A phenylalanine sits near one end of the target site, on a helix that mixes greasy side chains with positively charged ones. The target is the phage tail tube assembly chaperone from Weissella paramesenteroides.

Target sequence: MAVKINVEEELGMKRPITVKVTNKNFRKTLKFQKKMLHLQILQTKQAEKEKAAEQERQAKIEAGEEVSDVEVDDLKDYEDYEKLIDEIDELQEGTVTYLGEVLHLSDTNIEKLDDLETDELQSLAEKVISKVMGIEPEQAKPEDKGLED

The starting minibinder, 77 residues long: LVAEVQIAFAQAFIAGLDDLERVVDRNGGPDDSMDPPERAEAQRQLDGALGMFERLQAALARLAARLREEMRRRRGE

Predicted starting complex, target first:
């Protein structure tokens, strides 16, 4: 079947884009959503690792213990951070590719995607995913706005 | 604690998406080239998997709301 996706705010198009929900588009959508979730897991793990390391450092300082400045663990932490940044960049490029393919965007409209803020781009991708999968949790629930932080 | 729950939510969604992907890959999804009974079975399996995914999403939303309320209670004490 086909779904209609409003992109006026993001791309300035007054008419919604009609997307055919083909098996190909559905599989692309499933795979892309998994990539987003995998990155979310990595980001959460990295944030917790950094928080735990900082808490341990503070506890050692309060106990009067010496804190090492440069070790093999510091080199590993630097490599992990660079890998996470690379994966964020790869996801952002993958988001533009996904949207361009599923929405059949022109090169001009693809360039407009590169002008969006990261949050705007991800919001658009989440809207497209929801429409293609036939899941509309926020629009189907009145007063969801009052439950958000 | 909160990070552990966030990771578990993401892993549950990934598992649900893996199940959906397997249904589509195994059957290729409903397709005009399939015999009518085979196409009906593929559509039924896809509908069932989507229904389970919608229920999972709703359950996780309710759990997230409970967790936000619990965190506010602890912060406001």
């Amino acid at each position: 079947m086909a779904v209609k996706i409003n992109v006026e705010e993001e791309l300035g198009m007054k008419r919604p884009i009609t997307v055919k929900v083909t098996n190909k588009n559905f599989r692309k959508t499933l795979k892309f959503q998994k990539k987003m979730l995998h990155l979310q897991i990595l980001q959460t793990k990295q944030a917790e690792k950094e928080k735990a390391a900082e808490q341990e450092r503070q506890a050692k300082i309060e106990a009067g213990e010496e804190v090492s400045d440069v070790e093999v663990d510091d080199l590993k932490d630097y490599e992990d951070y660079e890998k996470l940044i690379d994966e964020i960049d790869e996801l952002q490029e993958g988001t533009v590719t996904y949207l361009g393919e599923v929405l059949h965007l022109s090169d001009t409209n693809i360039e407009k995607l590169d002008d969006l803020e990261t949050d705007e781009l991800q919001s658009l991708a989440e809207k497209v995913i929801s429409k293609v999968m036939g899941i509309e949790p926020e629009q189907a629930k009145p007063e969801d706005k009052g439950l958000e932080d | 604690l909160v990070a552990e729950v966030q990771i578990a939510f993401a892993q549950a969604f990934i598992a649900g998406l893996d199940d959906l992907e397997r249904v589509v890959d195994r059957n290729g999804g409903p397709d005009d080239s399939m015999d009518p009974p085979e196409r009906a079975e593929a559509q039924r399996q896809l509908d069932g998997a989507l229904g389970m995914f919608e229920r999972l999403q709703a359950a996780l939303a309710r759990l997230a709301a409970r967790l936000r309320e619990e965190m506010r209670r602890r912060r406001g004490e």

The binder lays its first helix along the site, then loops into a second helix. Each variant carries two binder swaps and is compared with the current lead. All structures and binding outcomes here are computed predictions, not measurements.

Q: Verdict on I to W at position 14 with L to H at position 17?

A: Detrimental, by prediction. In the binder's first helix, I14 rests against target L37 and H38, and L17 against target Q33 and K34. The variant cannot be placed reliably, so crowding by tryptophan and histidine's polarity are only possible causes.

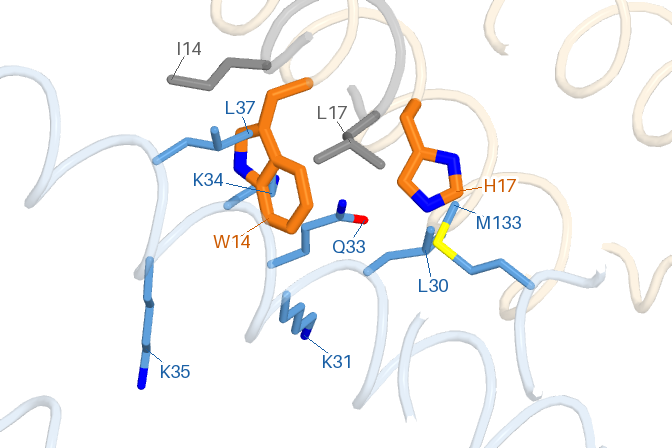
I to W at position 14 and L to H at position 17, overlaid on the earlier pose, with old side chains gray, new ones orange and target residues, including K34 and L37, blue. Each close-up shows one of several predicted models, with close polar atoms joined by dashes; the description keeps to bonds found in a majority of the models.

Q: What would you expect from I to E at position 14 with D to S at position 25?

A: Probably weaker binding. Binder D25 only grazes target R27, while I14 covers target L37 and H38. No dependable pose emerges, but burying a charge against leucine would plausibly be costly.

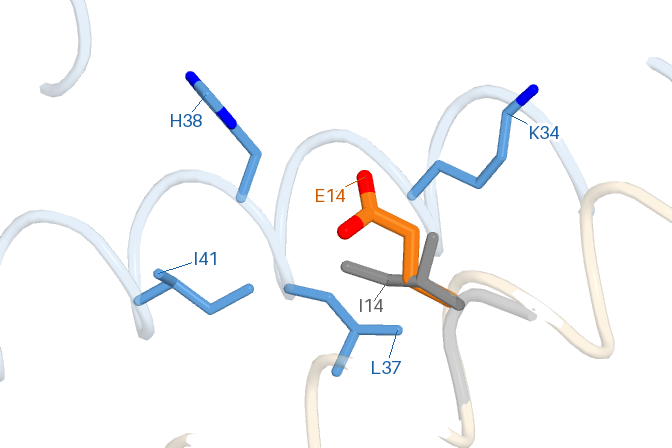
I to E at position 14, beside target L37, H38 and I41.

Q: Thinking about L to H at position 17 with P to Q at position 30. Worth it?

A: Probably not; binding is predicted to fall. Binder P30, in the loop, hardly reaches target N23, and the new contacts are uncertain. Both variants with H17 fall behind, hinting that the hydrocarbon stems of target Q33 and K34 prefer leucine.

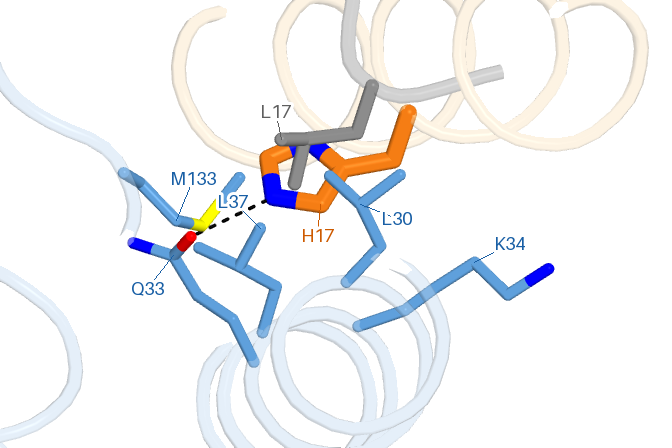
L to H at position 17, near target Q33, K34 and L37.

Q: Does L to E at position 20 with R to E at position 72 weaken binding?

A: Yes, it is predicted to. Binder L20 leans on target L30, while R72, in the second helix, has no lasting partner. The variant's placement is unresolved, though a carboxylate facing leucine is the likelier problem.

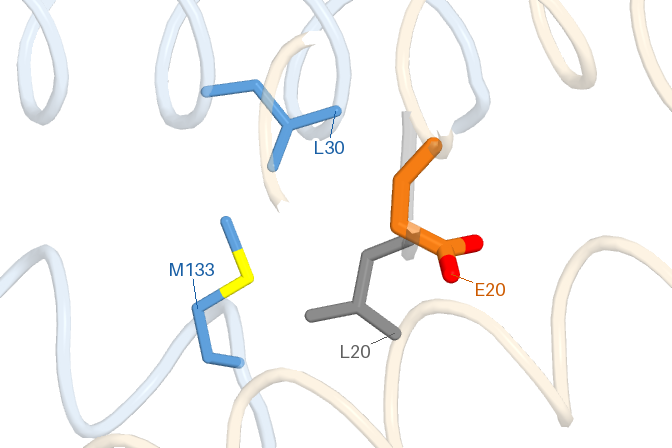
L to E at position 20, with target L30 and M133.

Q: Would you keep or drop L to Y at position 17 with E to W at position 21?

A: Drop it; modelled binding suffers. Binder E21 touches target K31 and forms a salt bridge with target K34, which binder L17 also contacts. Tryptophan cannot pair charges, and two large rings may fit poorly, but there is no trustworthy pose to check.

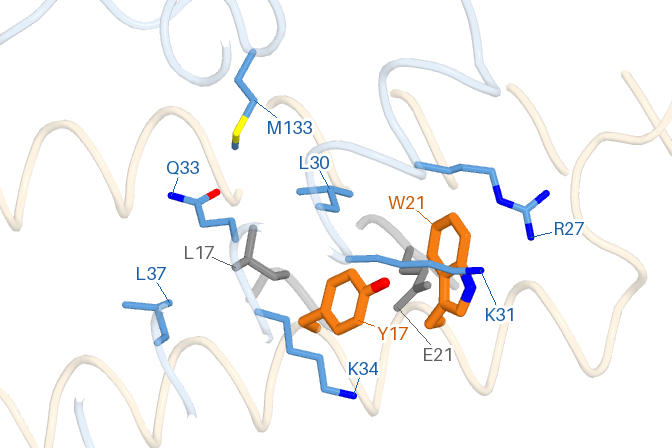
L to Y at position 17 and E to W at position 21, around target K31, Q33 and K34.

Q: How does I to Y at both positions 7 and 14 stack up against the current lead?

A: Behind it in predicted binding. Binder I7 nestles among target I41, T44 and K45, and I14 meets target L37 and H38. Tyrosines may be too bulky here, although their contacts cannot be assigned. The starting design remains the current lead.

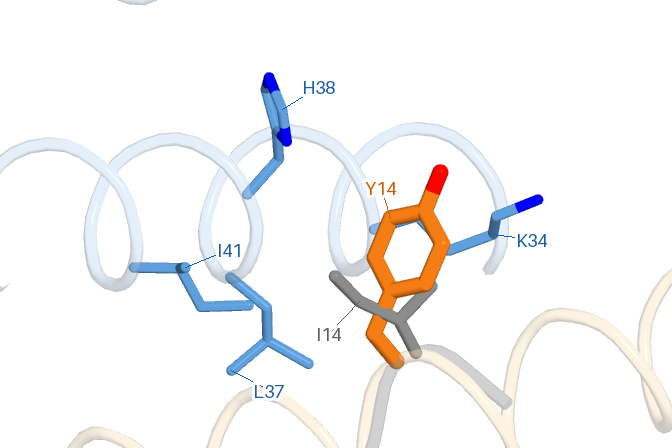
I to Y at position 14, facing target L37, H38 and I41.

Q: Verdict on L to I at position 20 with R to E at position 68?

A: Beneficial, with a large predicted gain, so this becomes the current lead. Binder I20 keeps target L30 and adds F26, the site's phenylalanine, while position 68 has no stable contact before or after. Binder L46 picks up target T22 and N23; binder G28 loses its backbone hydrogen bond to target N23, and binder E54 leaves target I135. Isoleucine's branching may fit better, though neither swap is tested alone.

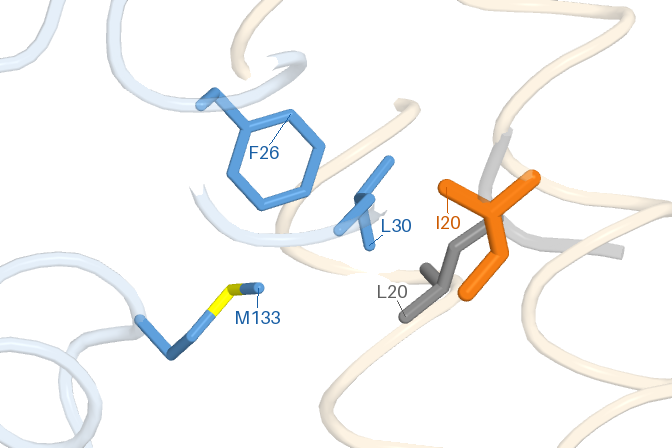
L to I at position 20, among target F26, L30 and M133.

Q: What would you expect from F to L at position 13 with E to R at position 68?

A: Probably stronger binding, and both swaps carry forward. Binder F13 touches target Q33 and L37, whereas the smaller L13 keeps only L37. The restored R68 hydrogen-bonds to the backbone of target E143. The pose shifts, bringing binder P30 onto target V21, N23 and F26, while binder E21 leaves target K31 and binder L46 leaves target T22 and N23. Either swap could drive this reseating.

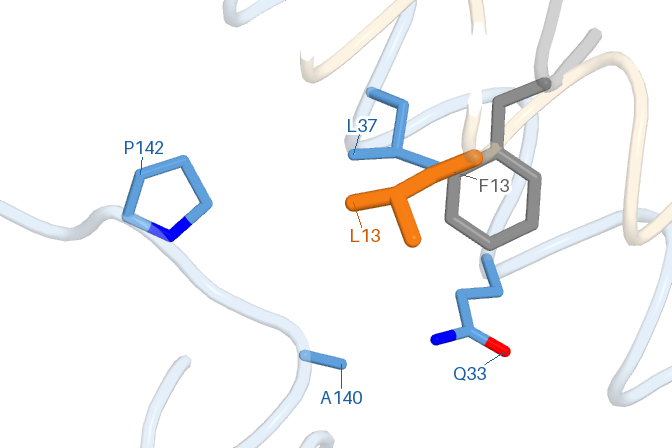
F to L at position 13, next to target Q33 and L37.

Q: Thinking about V to L at position 24 with G to F at position 29. Worth it?

A: Probably, yes. A gain is predicted, making this the current lead. Binder L24 retains valine's contacts with target F26 and R27. In the loop, G29 merely brushes target N23, but F29 spreads over target V21, T22, N23 and F26, taking over from binder P30. The ring plausibly buries more surface, though leucine may contribute too.

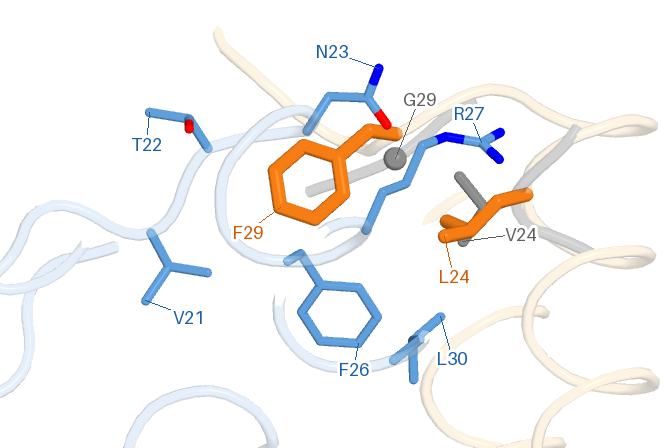
V to L at position 24 and G to F at position 29, with target V21, N23, F26 and R27.

Q: Does L to M at position 46 with R to A at position 68 weaken binding?

A: No, predicted binding looks unaffected, and the current lead stays. From the second helix, M46 meets target F26 as leucine does. Binder R68 no longer holds a steady contact in the current lead, so alanine apparently has little to lose.

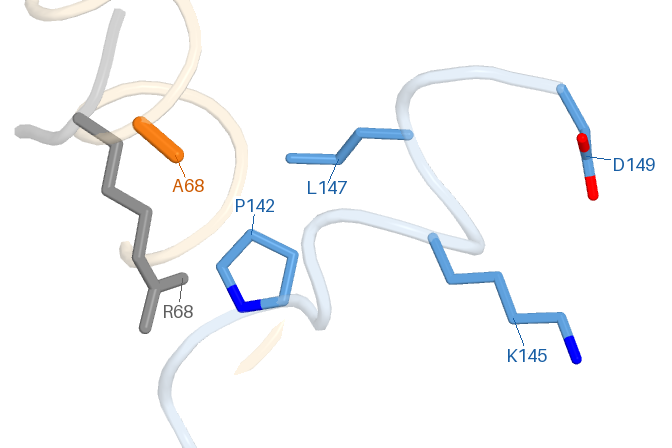
R to A at position 68, with target P142, K145 and L147.

Q: Would you keep or drop E to V at position 21 with F to P at position 29?

A: Drop it; computed binding suffers. Binder V21 preserves glutamate's contact with target L30 but not its salt bridge to target K34. Binder P29 reaches only target N23, and binder I14 slips off target K34. Lost charge pairing and reduced loop coverage could both matter.

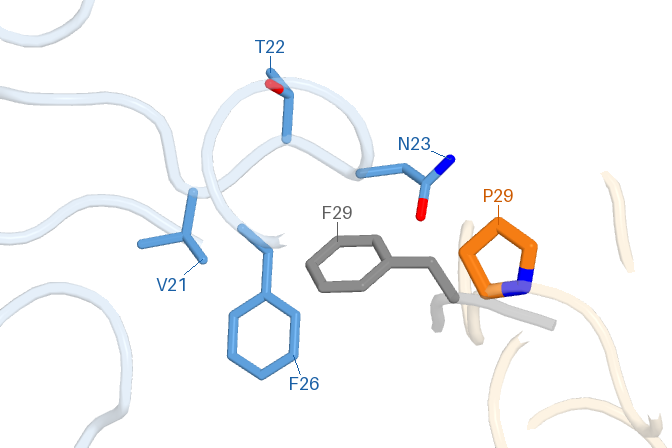
F to P at position 29, beside target V21, N23 and F26.

Q: How does E to S at position 21 with F to E at position 29 stack up against the current lead?

A: Far behind it in predicted binding. No reliable pose is available, but serine cannot replace the salt bridge to target K34, and glutamate seems a poor substitute for a ring lying against target V21 and F26.

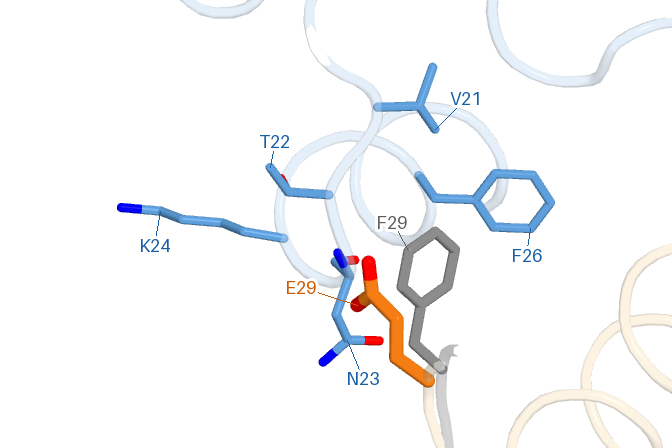
F to E at position 29, overlaid on the earlier pose near target V21, N23 and F26.

Q: Verdict on L to M at position 13 with F to P at position 29?

A: Detrimental, as modelled. Binder M13 still meets target L37, while P29 again keeps only target N23. Binder L17 gains target M133, and binder I14 loses target K34. With binder E21 unchanged this time, suspicion falls more firmly on the missing ring.

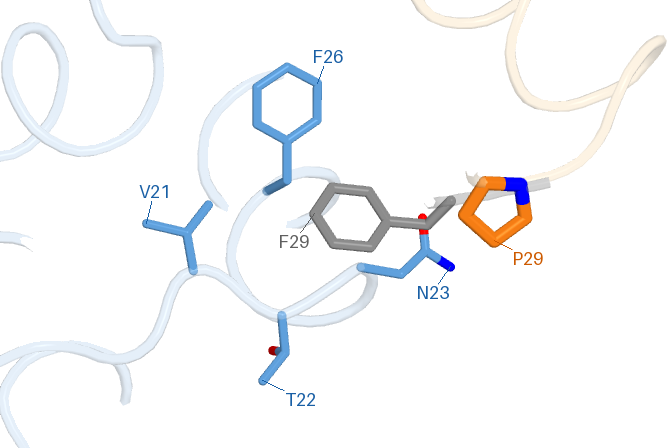
F to P at position 29, with target T22, N23 and F26.

Q: What would you expect from E to H at position 21 with L to F at position 24?

A: Probably much weaker binding. Binder H21 hydrogen-bonds to target R27, giving up target L30 and the K34 salt bridge. Binder F24 keeps target F26 and R27 and adds L30. The extra contact may not repay the lost charge pair, or the ring itself may fit badly.

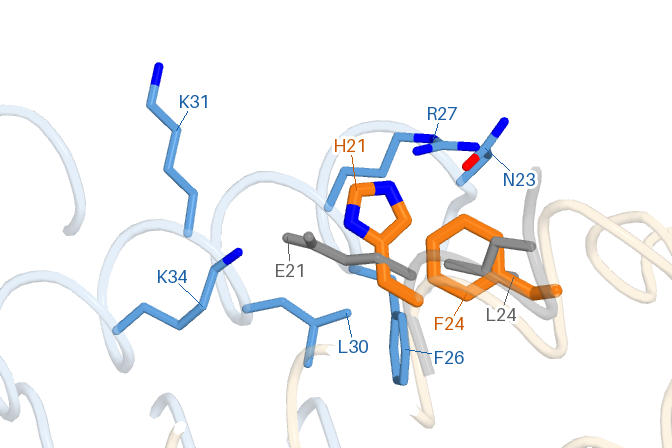
E to H at position 21 and L to F at position 24, near target F26, R27, L30 and K34.

Q: Thinking about L to R at position 24 with F to I at position 53. Worth it?

A: Probably not; binding is predicted to fall sharply. Binder R24 retains leucine's contacts and hydrogen-bonds to target N23, but brings its positive charge close to target R27. In the second helix, I53 holds target I135 but loses M133, and binder I14 and L50 leave target K34 and F26, respectively. Repulsion and thinner packing are both plausible causes.

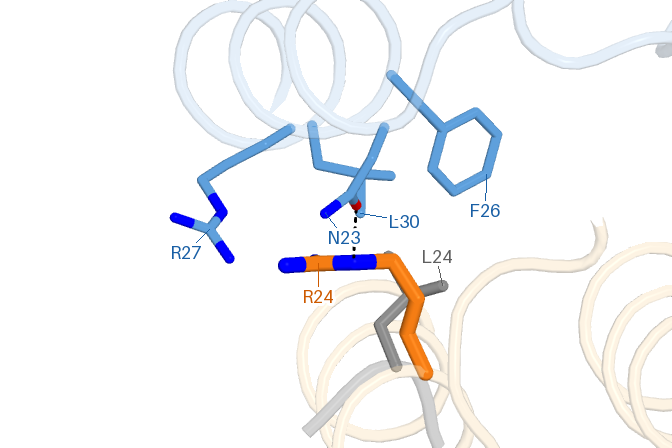
L to R at position 24, beside target N23, F26 and R27.

Q: Does L to Y at position 24 with A to R at position 61 weaken binding?

A: Yes, according to the prediction. Position 61, in the second helix, makes no persistent contact either way. Binder Y24 adds target L30 to F26 and R27, while binder I14 loses target K34. Both variants with a ring at 24 fall behind, suggesting that its bulk disturbs the helix's seating.

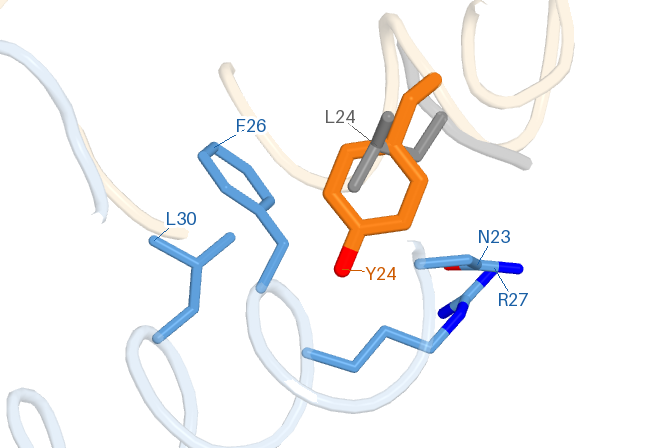
L to Y at position 24, against target F26, R27 and L30.

The best design overall carries L13, I20, L24 and F29, and is predicted to bind far better than the start, with a confidently modelled interface.

Its sequence: LVAEVQIAFAQALIAGLDDIERVLDRNGFPDDSMDPPERAEAQRQLDGALGMFERLQAALARLAARLREEMRRRRGE

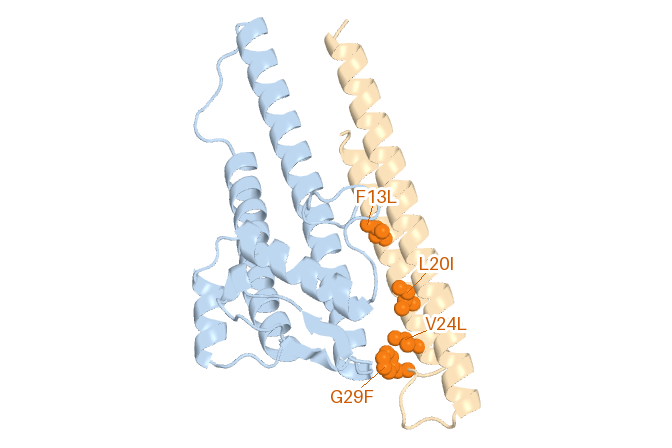
The whole final complex, with the target pale blue, the binder pale orange and side chains that differ from the start as orange spheres.

The predictions favor an aliphatic stripe along the binder's first helix: I7 and A10 on target I41, L13 and I14 on target L37, L17 on target Q33 and K34, and I20 and L24 around target F26. Acids flank it, with binder D18 and E21 pairing with target K34, and binder D25 with target R27. An aromatic ring suits loop position 29, covering target V21, T22, N23 and F26. The second helix adds hydrophobic support, with L46 and L50 on target F26 and F53 on target M133 and I135; methionine appears tolerated at 46.

Because the swaps come in pairs, individual preferences remain inferences. Still, the predictions favor avoiding charges or large rings at binder positions 14 and 24, rings at 7 and 17, and an acid at 20, while preserving the glutamate at 21 and the phenylalanine at 29.